# Mutational analysis of a nanobody designed against a ubiquitin-like domain-containing protein

The target is a ubiquitin-like domain-containing protein from *Sphaerosporella brunnea*.

Target sequence: MGKNQRSTPPDGADIVVVITAHGLIDPMTIRVPAGETLQWLCYLLAHEFGIVSDHIVFIDEEGNSLPPMNHRVANLCYHGLQYQQFPRGWGYRFEAVIDE

Starting nanobody, numbered sequentially along the chain: QVQLVESGGGLVQAGGSLRLSCAVSGRSFSIYAMGWFRQAPGKEREFVAGISMSGGSTYVADSAKGRFTISRDNAKNSVYLQMDSLKPEDTALYYCAAALGDFSGEPLDEAFVQYWGQGTQVTVSS

Here is the predicted structure of the unmutated complex.
């Protein structure tokens, strides 16, 4: 539902992801290469947080779980997330939760 | 977190060479695309060279193409900038940068740089 908005990423486009997490002061902005998965992103965040990747869960802004980690980030628009424009490119916003 | 420390700058004659080093400390070096930026007095900071997470892809700014080579050594957690055929216009403070995400075949976008080094001065005299 957007006038002059892209609803899905162009083929081969890198995806901007804006990640919030409990305990972060500011959201992280990450450039996800075309074709990469939530698992790839999870590994990057685990390294940044200094934790085991198994403890990271992604949720959307409504609190719903994202699809399984083997899903491509580009395809999140098919799983209820809004493909939207940010200052540094097009992509998605969602939350990372540390599941102890 | 990650700390970046540049070294290898100095004074060199035009036509000479320098090799800059960036020592990366912290958890994992291999998850960052790395690059070099520079800032000359009175100018904005500009991209010089970048290298992908794996080291399989590099990109060098047009002003340095053919003269500068970027490389990385994951065993030593280090990034290097080999600068050959130096010109006075290469005089600048050179910064190492680590980006969130990967950049292959294109310049690093400064907006994604999570960590910056303190810079090392390169001065090229005529």
């Amino acid at each position: 539902m957007g006038k002059n908005q892209r609803s899905t990423p162009p083929d081969g486009a890198d995806i901007v992801v804006v990640i919030t997490a409990h305990g972060l002061i500011d959201p992280m902005t990450i450039r996800v290469p075309a074709g990469e998965t939530l698992q790839w992103l999870c590994y990057l965040l685990a390294h940044e947080f200094g934790i085991v990747s198994d403890h990271i869960v992604f949720i959307d802004e409504e609190g719903n779980s994202l699809p399984p980690m083997n899903h491509r980030v580009a395809n999140l628009c098919y799983h209820g997330l809004q493909y939207q424009q940010f200052p540094r490119g097009w992509g998605y916003r969602f939350e990372a939760v540390i599941d102890e | 977190q990650v700390q970046l420390v540049e070294s290898g700058g100095g004074l060199v004659q035009a036509g000479g060479s320098l090799r800059l080093s960036c020592a990366v400390s912290g958890r994992s070096f291999s998850i960052y695309a790395m690059g070099w930026f520079r800032q000359a007095p009175g100018k904005e900071r500009e991209f010089v060279a970048g290298i992908s997470m794996s080291g399989g892809s590099t990109y060098v700014a047009d002003s340095a193409k053919g003269r500068f080579t970027i490389s990385r050594d994951n065993a030593k957690n280090s990034v290097y900038l080999q600068m050959d055929s130096l010109k006075p216009e290469d005089t600048a403070l050179y910064y190492c940068a680590a980006a969130l995400g990967d950049f292959s075949g294109e310049p690093l976008d400064e907006a994604f740089v999570q960590y910056w080094g303190q810079g090392t001065q390169v001065t090229v005299s005529s």

All structures and binding changes described here are computational predictions, and none has been measured.

## 1. Y32L

Y32L, in CDR1, reduces predicted binding relative to the starting design, which is the first parent. The tyrosine lies against target E48 and forms a hydrogen bond with it, whereas the leucine variant cannot be placed reliably on the target. A leucine side chain has no donor to offer the carboxylate, which probably contributes to the loss.

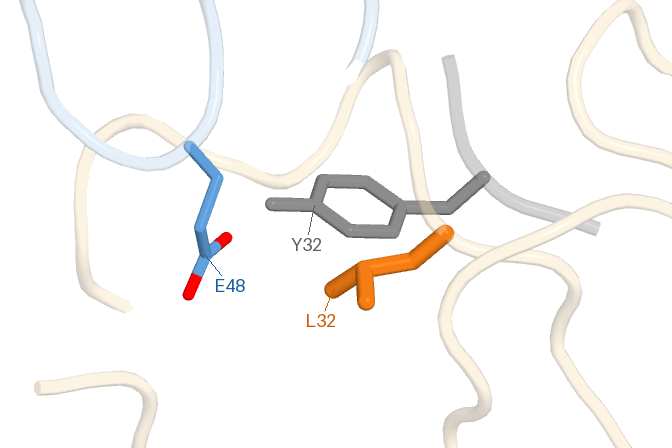
Y32L beside target E48, with the old side chain in gray, the new one in orange and the target residue in blue. Here and below, any dashes link polar atoms that lie close in one sampled model; the text follows the consensus of the predictions, so the two can differ.

## 2. D109E

Predicted binding is greatly reduced by D109E in CDR3. The aspartate has no consistent contact with the target in this parent, yet lengthening it by a methylene group leaves the binding mode uncertain. The contacts do not explain this result.

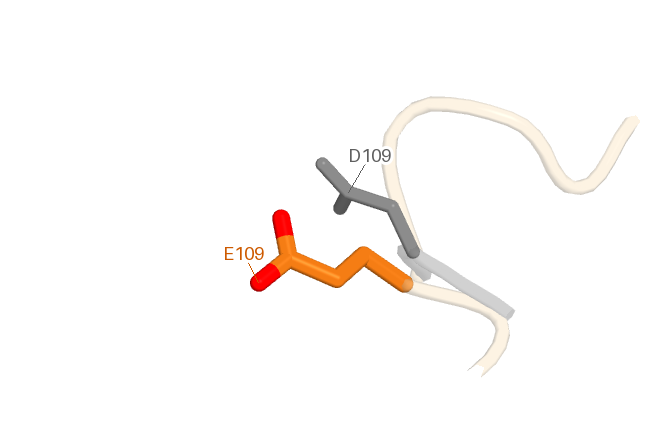
D109E, with the variant overlaid on the parent's pose and no target residue near enough to draw.

## 3. R27I

With R27I in CDR1, predicted binding is sharply reduced. The arginine rests against target G50, and the variant has no dependable placement. A long, flexible side chain with a polar tip may suit this surface better than a short, branched hydrocarbon.

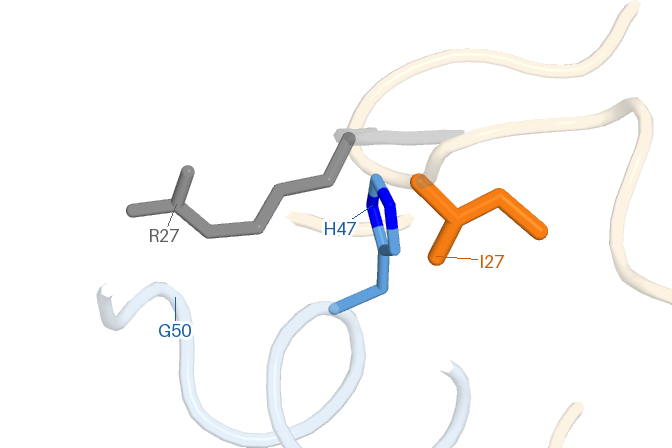
R27I with target H47 and G50.

## 4. E106W

The CDR3 mutation E106W reduces predicted binding. The glutamate forms a salt bridge with target R31 but also sits near the like charge of target D14. Tryptophan removes both attraction and repulsion while adding bulk, and the modelled complex becomes uncertain. The salt bridge may be worth more than the repulsion costs, or the indole may simply not fit.

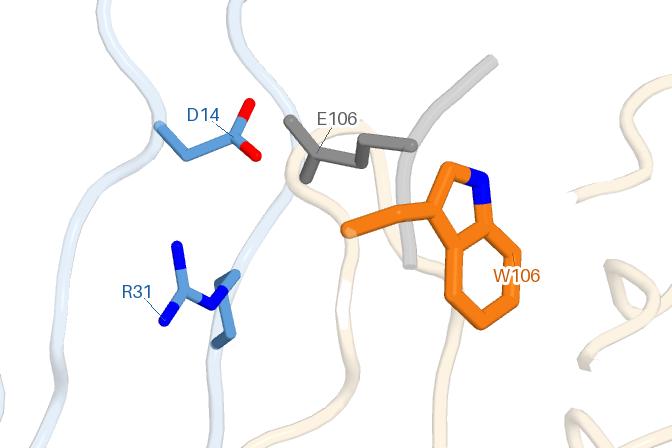
E106W with target D14 and R31.

## 5. Y115H

Y115H, in CDR3, improves predicted binding. Histidine keeps the hydrogen bond to target E48, although it gives up the tyrosine's packing against that residue. Elsewhere, binder I31 now meets target E48, binder L100 meets target L44, and binder D109 meets target R88. The smaller ring plausibly lets the loops settle closer while still satisfying the carboxylate. This variant becomes the parent.

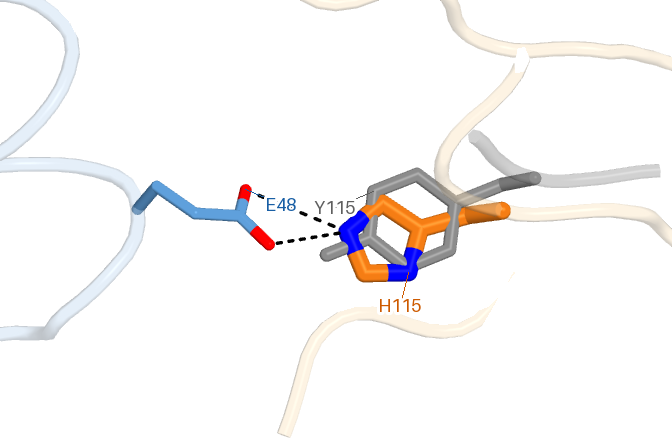
Y115H with target E48.

## 6. G101E

G101E in CDR3 leaves predicted binding greatly reduced. The glycine only grazes target I30, R31 and W40, and with glutamate no well-defined complex emerges. Although the nearby arginine might seem a good partner for an acid, there is probably too little room for the side chain.

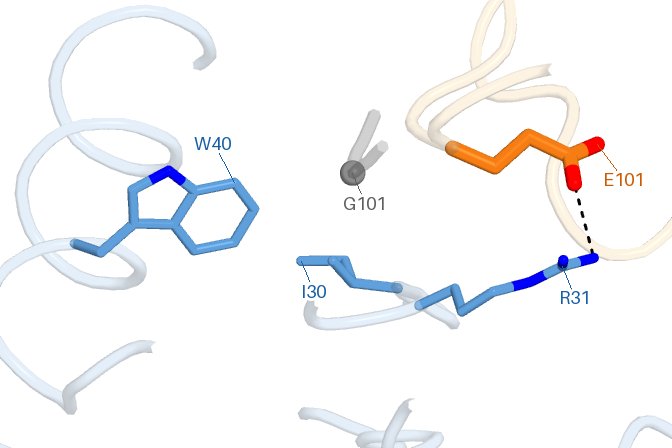
G101E with target I30, R31 and W40.

## 7. G101L

Predicted binding is strongly reduced by G101L. A hydrophobic side chain could in principle strengthen the glycine's faint contacts with target I30 and W40, but the variant finds no reliable position. That charged and nonpolar replacements fare alike suggests a constraint of space or backbone conformation.

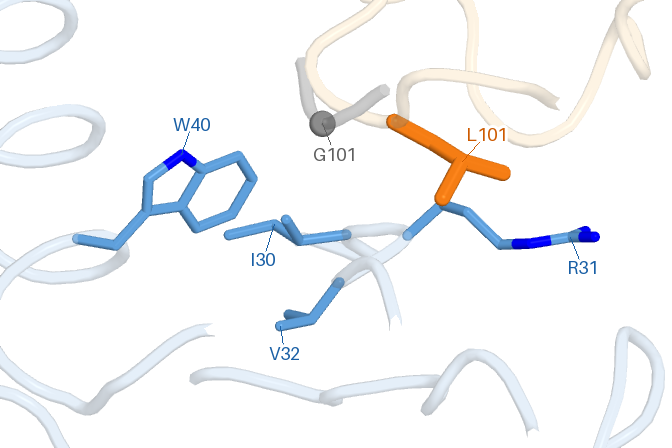
G101L overlaid on the parent's pose, with target I30, R31, V32 and W40.

## 8. S28G

In CDR1, S28G reduces predicted binding. Serine sits against target H47, which glycine merely brushes, and binder I31 also loses its contact with target E48. Removing the side chain takes away contact surface and may loosen the loop.

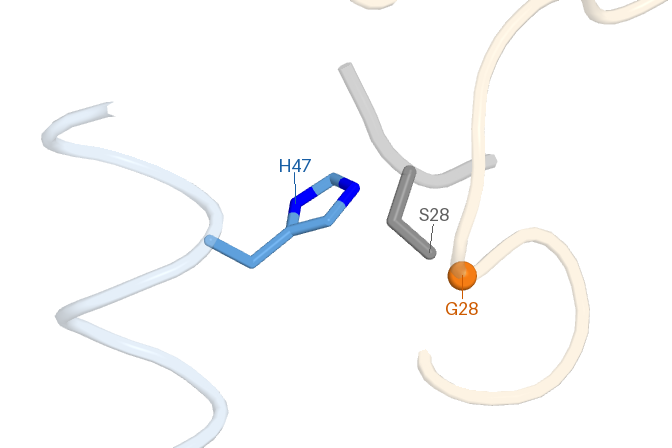
S28G with target H47.

## 9. D102F

The CDR3 mutation D102F greatly reduces predicted binding. In the parent, the backbone of D102 forms a hydrogen bond with the backbone of target R31, while the variant's placement is unresolved. Phenylalanine has the same backbone groups, so its bulk or the loss of charge may disturb the loop shape that presents them.

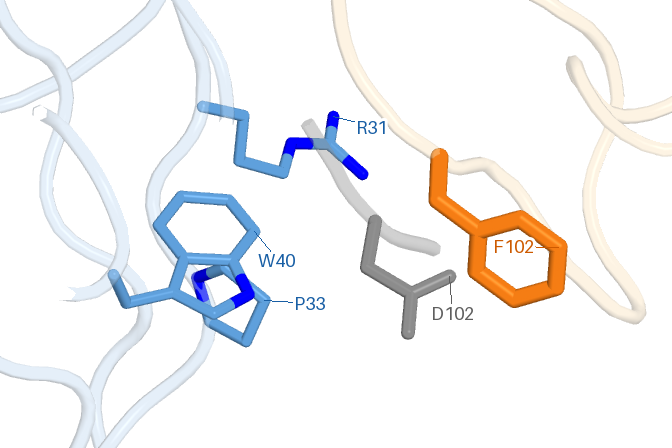
D102F with target R31, P33 and W40.

## 10. A111G

Predicted binding is improved by A111G in CDR3. Alanine leans on target R88, whereas glycine makes only glancing contact with target T29 and R88. Meanwhile, binder R27 gains a hydrogen bond to the backbone of target E48. Since local contact diminishes, the benefit may come from a small adjustment in how the whole nanobody sits. The parent now carries Y115H+A111G.

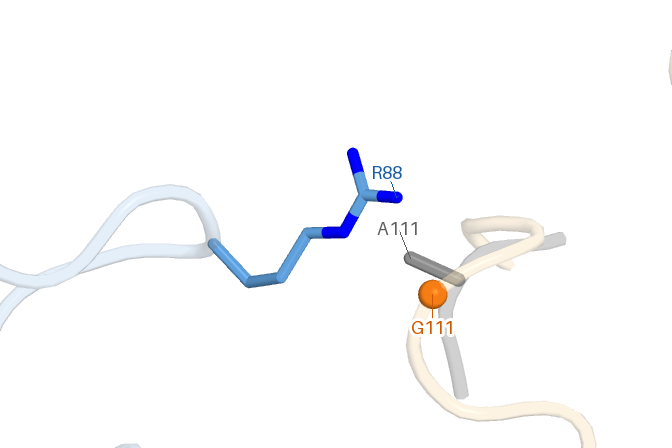
A111G with target R88.

## 11. S28G

Applied to the new parent, S28G again reduces predicted binding. The serine's contact with target H47 disappears, and this time binder M53 also loses its hold on target W40. The same outcome in two backgrounds supports the inference that position 28 needs more substance or more rigidity than glycine provides.

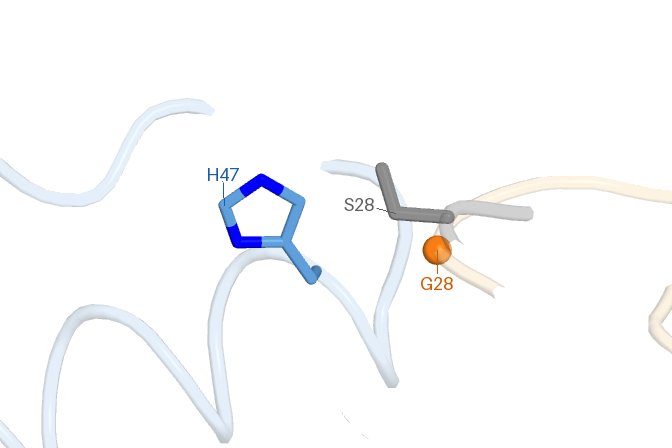
S28G shown beside target H47.

## 12. F112L

F112L, in CDR3, brings a large reduction in predicted binding. The phenyl ring spans target V16, T29, I30, R31 and R88. Leucine retains the strand residues T29, I30 and R31 but reaches neither V16 nor R88. Binder S28 and I31 also lose their respective contacts with target H47 and E48. The broad aromatic surface appears to anchor the nanobody in a way that hydrophobicity alone cannot.

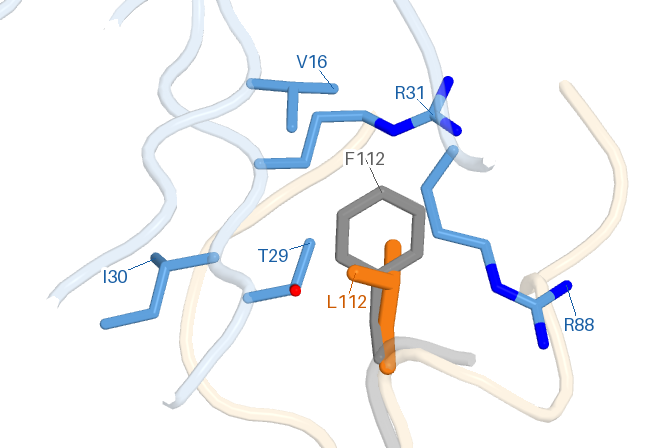
F112L with target V16, T29, I30, R31 and R88.

## 13. D102Y

With D102Y, predicted binding is sharply reduced. In this parent the aspartate touches target P33 as well as pairing with the backbone of target R31, and the tyrosine variant yields no trustworthy arrangement. Tyrosine's hydroxyl does not avert the loss seen with phenylalanine, which points to a preference for a small or acidic residue.

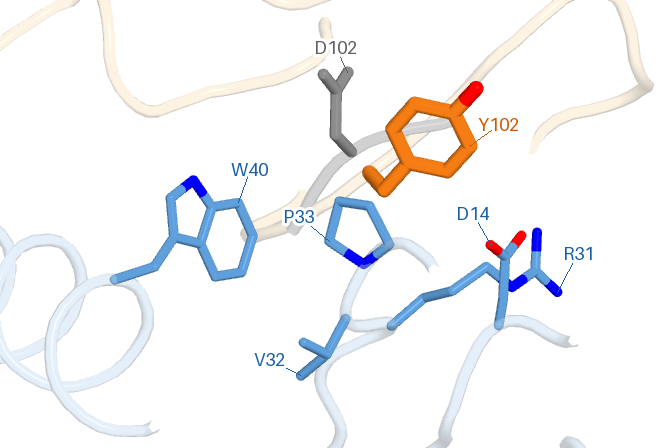
D102Y with target D14, R31, V32, P33 and W40.

## 14. M53L

The CDR2 mutation M53L reduces predicted binding. Methionine lies against target W40, while leucine makes no lasting contact with the target. The unbranched chain and polarizable sulfur of methionine probably reach and fit the indole ring better.

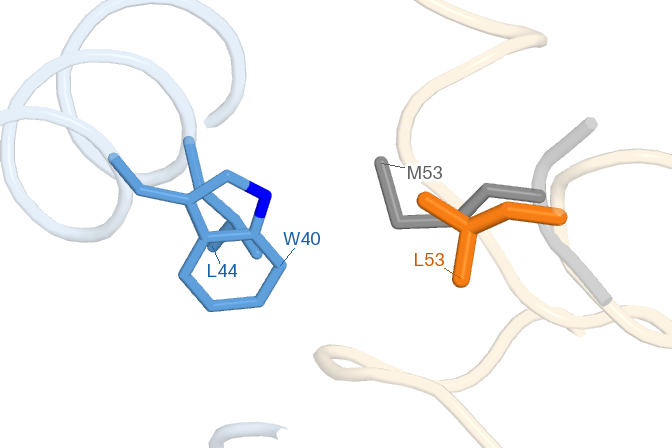
M53L with target W40 and L44.

## 15. G101S

Predicted binding is greatly reduced by G101S. Glycine lightly touches target I30, R31, W40 and L44, and serine keeps only a faint contact with R31. The backbone hydrogen bond between binder D102 and target R31 is lost, as is the packing of binder R27 against target E48. Together with steps 6 and 7, this suggests that even a small side chain displaces or reshapes the loop.

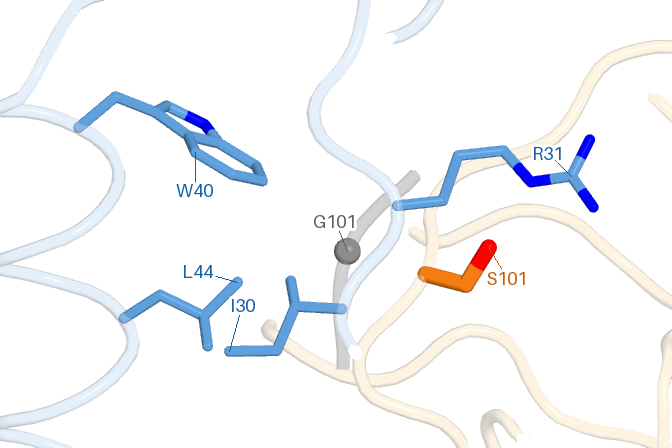
G101S with target I30, R31, W40 and L44.

## 16. S28P

S28P improves predicted binding. Proline preserves the contact with target H47, and binder H115 gains packing against target E48, although binder R27 leaves target G50. The proline ring offers contact surface and restricts the backbone, so it may hold CDR1 in a suitable shape, consistent with the opposite effect of glycine. The mutation joins the parent.

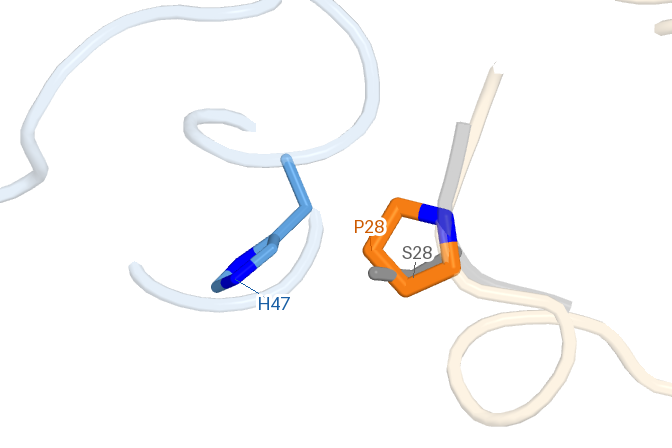
S28P with target H47.

## 17. I31R

I31R, in CDR1, reduces predicted binding. Isoleucine contacts target H47 and E48, but the new arginine keeps only H47. Binder R27 and Y32 also come to lie against H47, and binder P28 gains a backbone hydrogen bond to it. In exchange, R27 loses its packing with target E48 and binder L100 loses target L44. The added contacts around H47 apparently do not repay these losses, and the parent is retained.

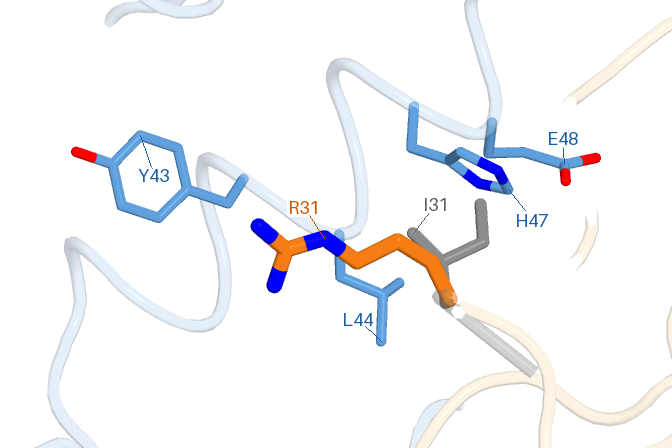
I31R with target Y43, L44, H47 and E48.

## The resulting design and the target's preferences

The best design overall is S28P+A111G+Y115H, whose predicted binding is greatly improved over the start and whose interface is modelled with confidence.

Final sequence: QVQLVESGGGLVQAGGSLRLSCAVSGRPFSIYAMGWFRQAPGKEREFVAGISMSGGSTYVADSAKGRFTISRDNAKNSVYLQMDSLKPEDTALYYCAAALGDFSGEPLDEGFVQHWGQGTQVTVSS

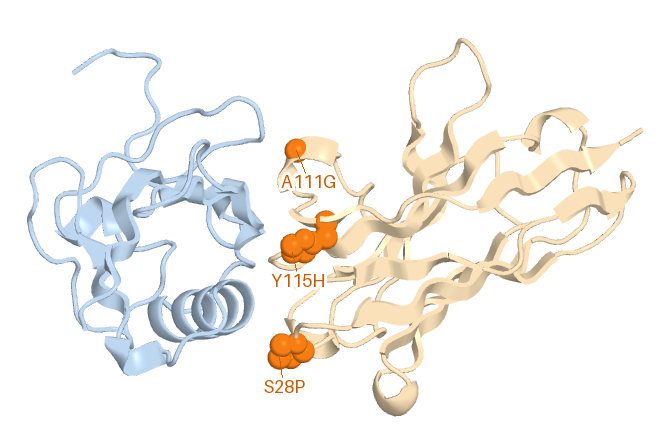
The whole final complex, with the target in pale blue, the binder in pale orange and the side chains that differ from the start as orange spheres.

The predictions favor a binder that engages both the target strand around R31 and the helix bearing H47 and E48. Along the strand, they favor a broad aromatic ring at binder position 112, glycine at 101, and aspartate at 102, whose backbone pairs with target R31. Binder F103 and the acidic E106 engage the same arginine. Binder D109, best left as aspartate, forms a salt bridge with target R88 in the final model.

On the helix, target E48 takes hydrogen bonds from binder Y32 and H115, while binder R27 bonds to the backbone of target H47 and E48. Nonpolar binder residues supply the surrounding packing: P28 and I31 at target H47, L100 across target I30, L44 and E48, and M53 at target W40.

The predicted gains come from compact residues: proline at binder position 28, glycine at 111 and histidine at 115. The predictions argue against adding a side chain at 101, placing an aromatic ring at 102, shrinking F112, or putting glycine at 28 or arginine at 31. They also disfavor exchanging the polar side chains at 27, 32 and 106 for hydrophobic ones, and caution that swaps as conservative as D109E and M53L can carry a cost.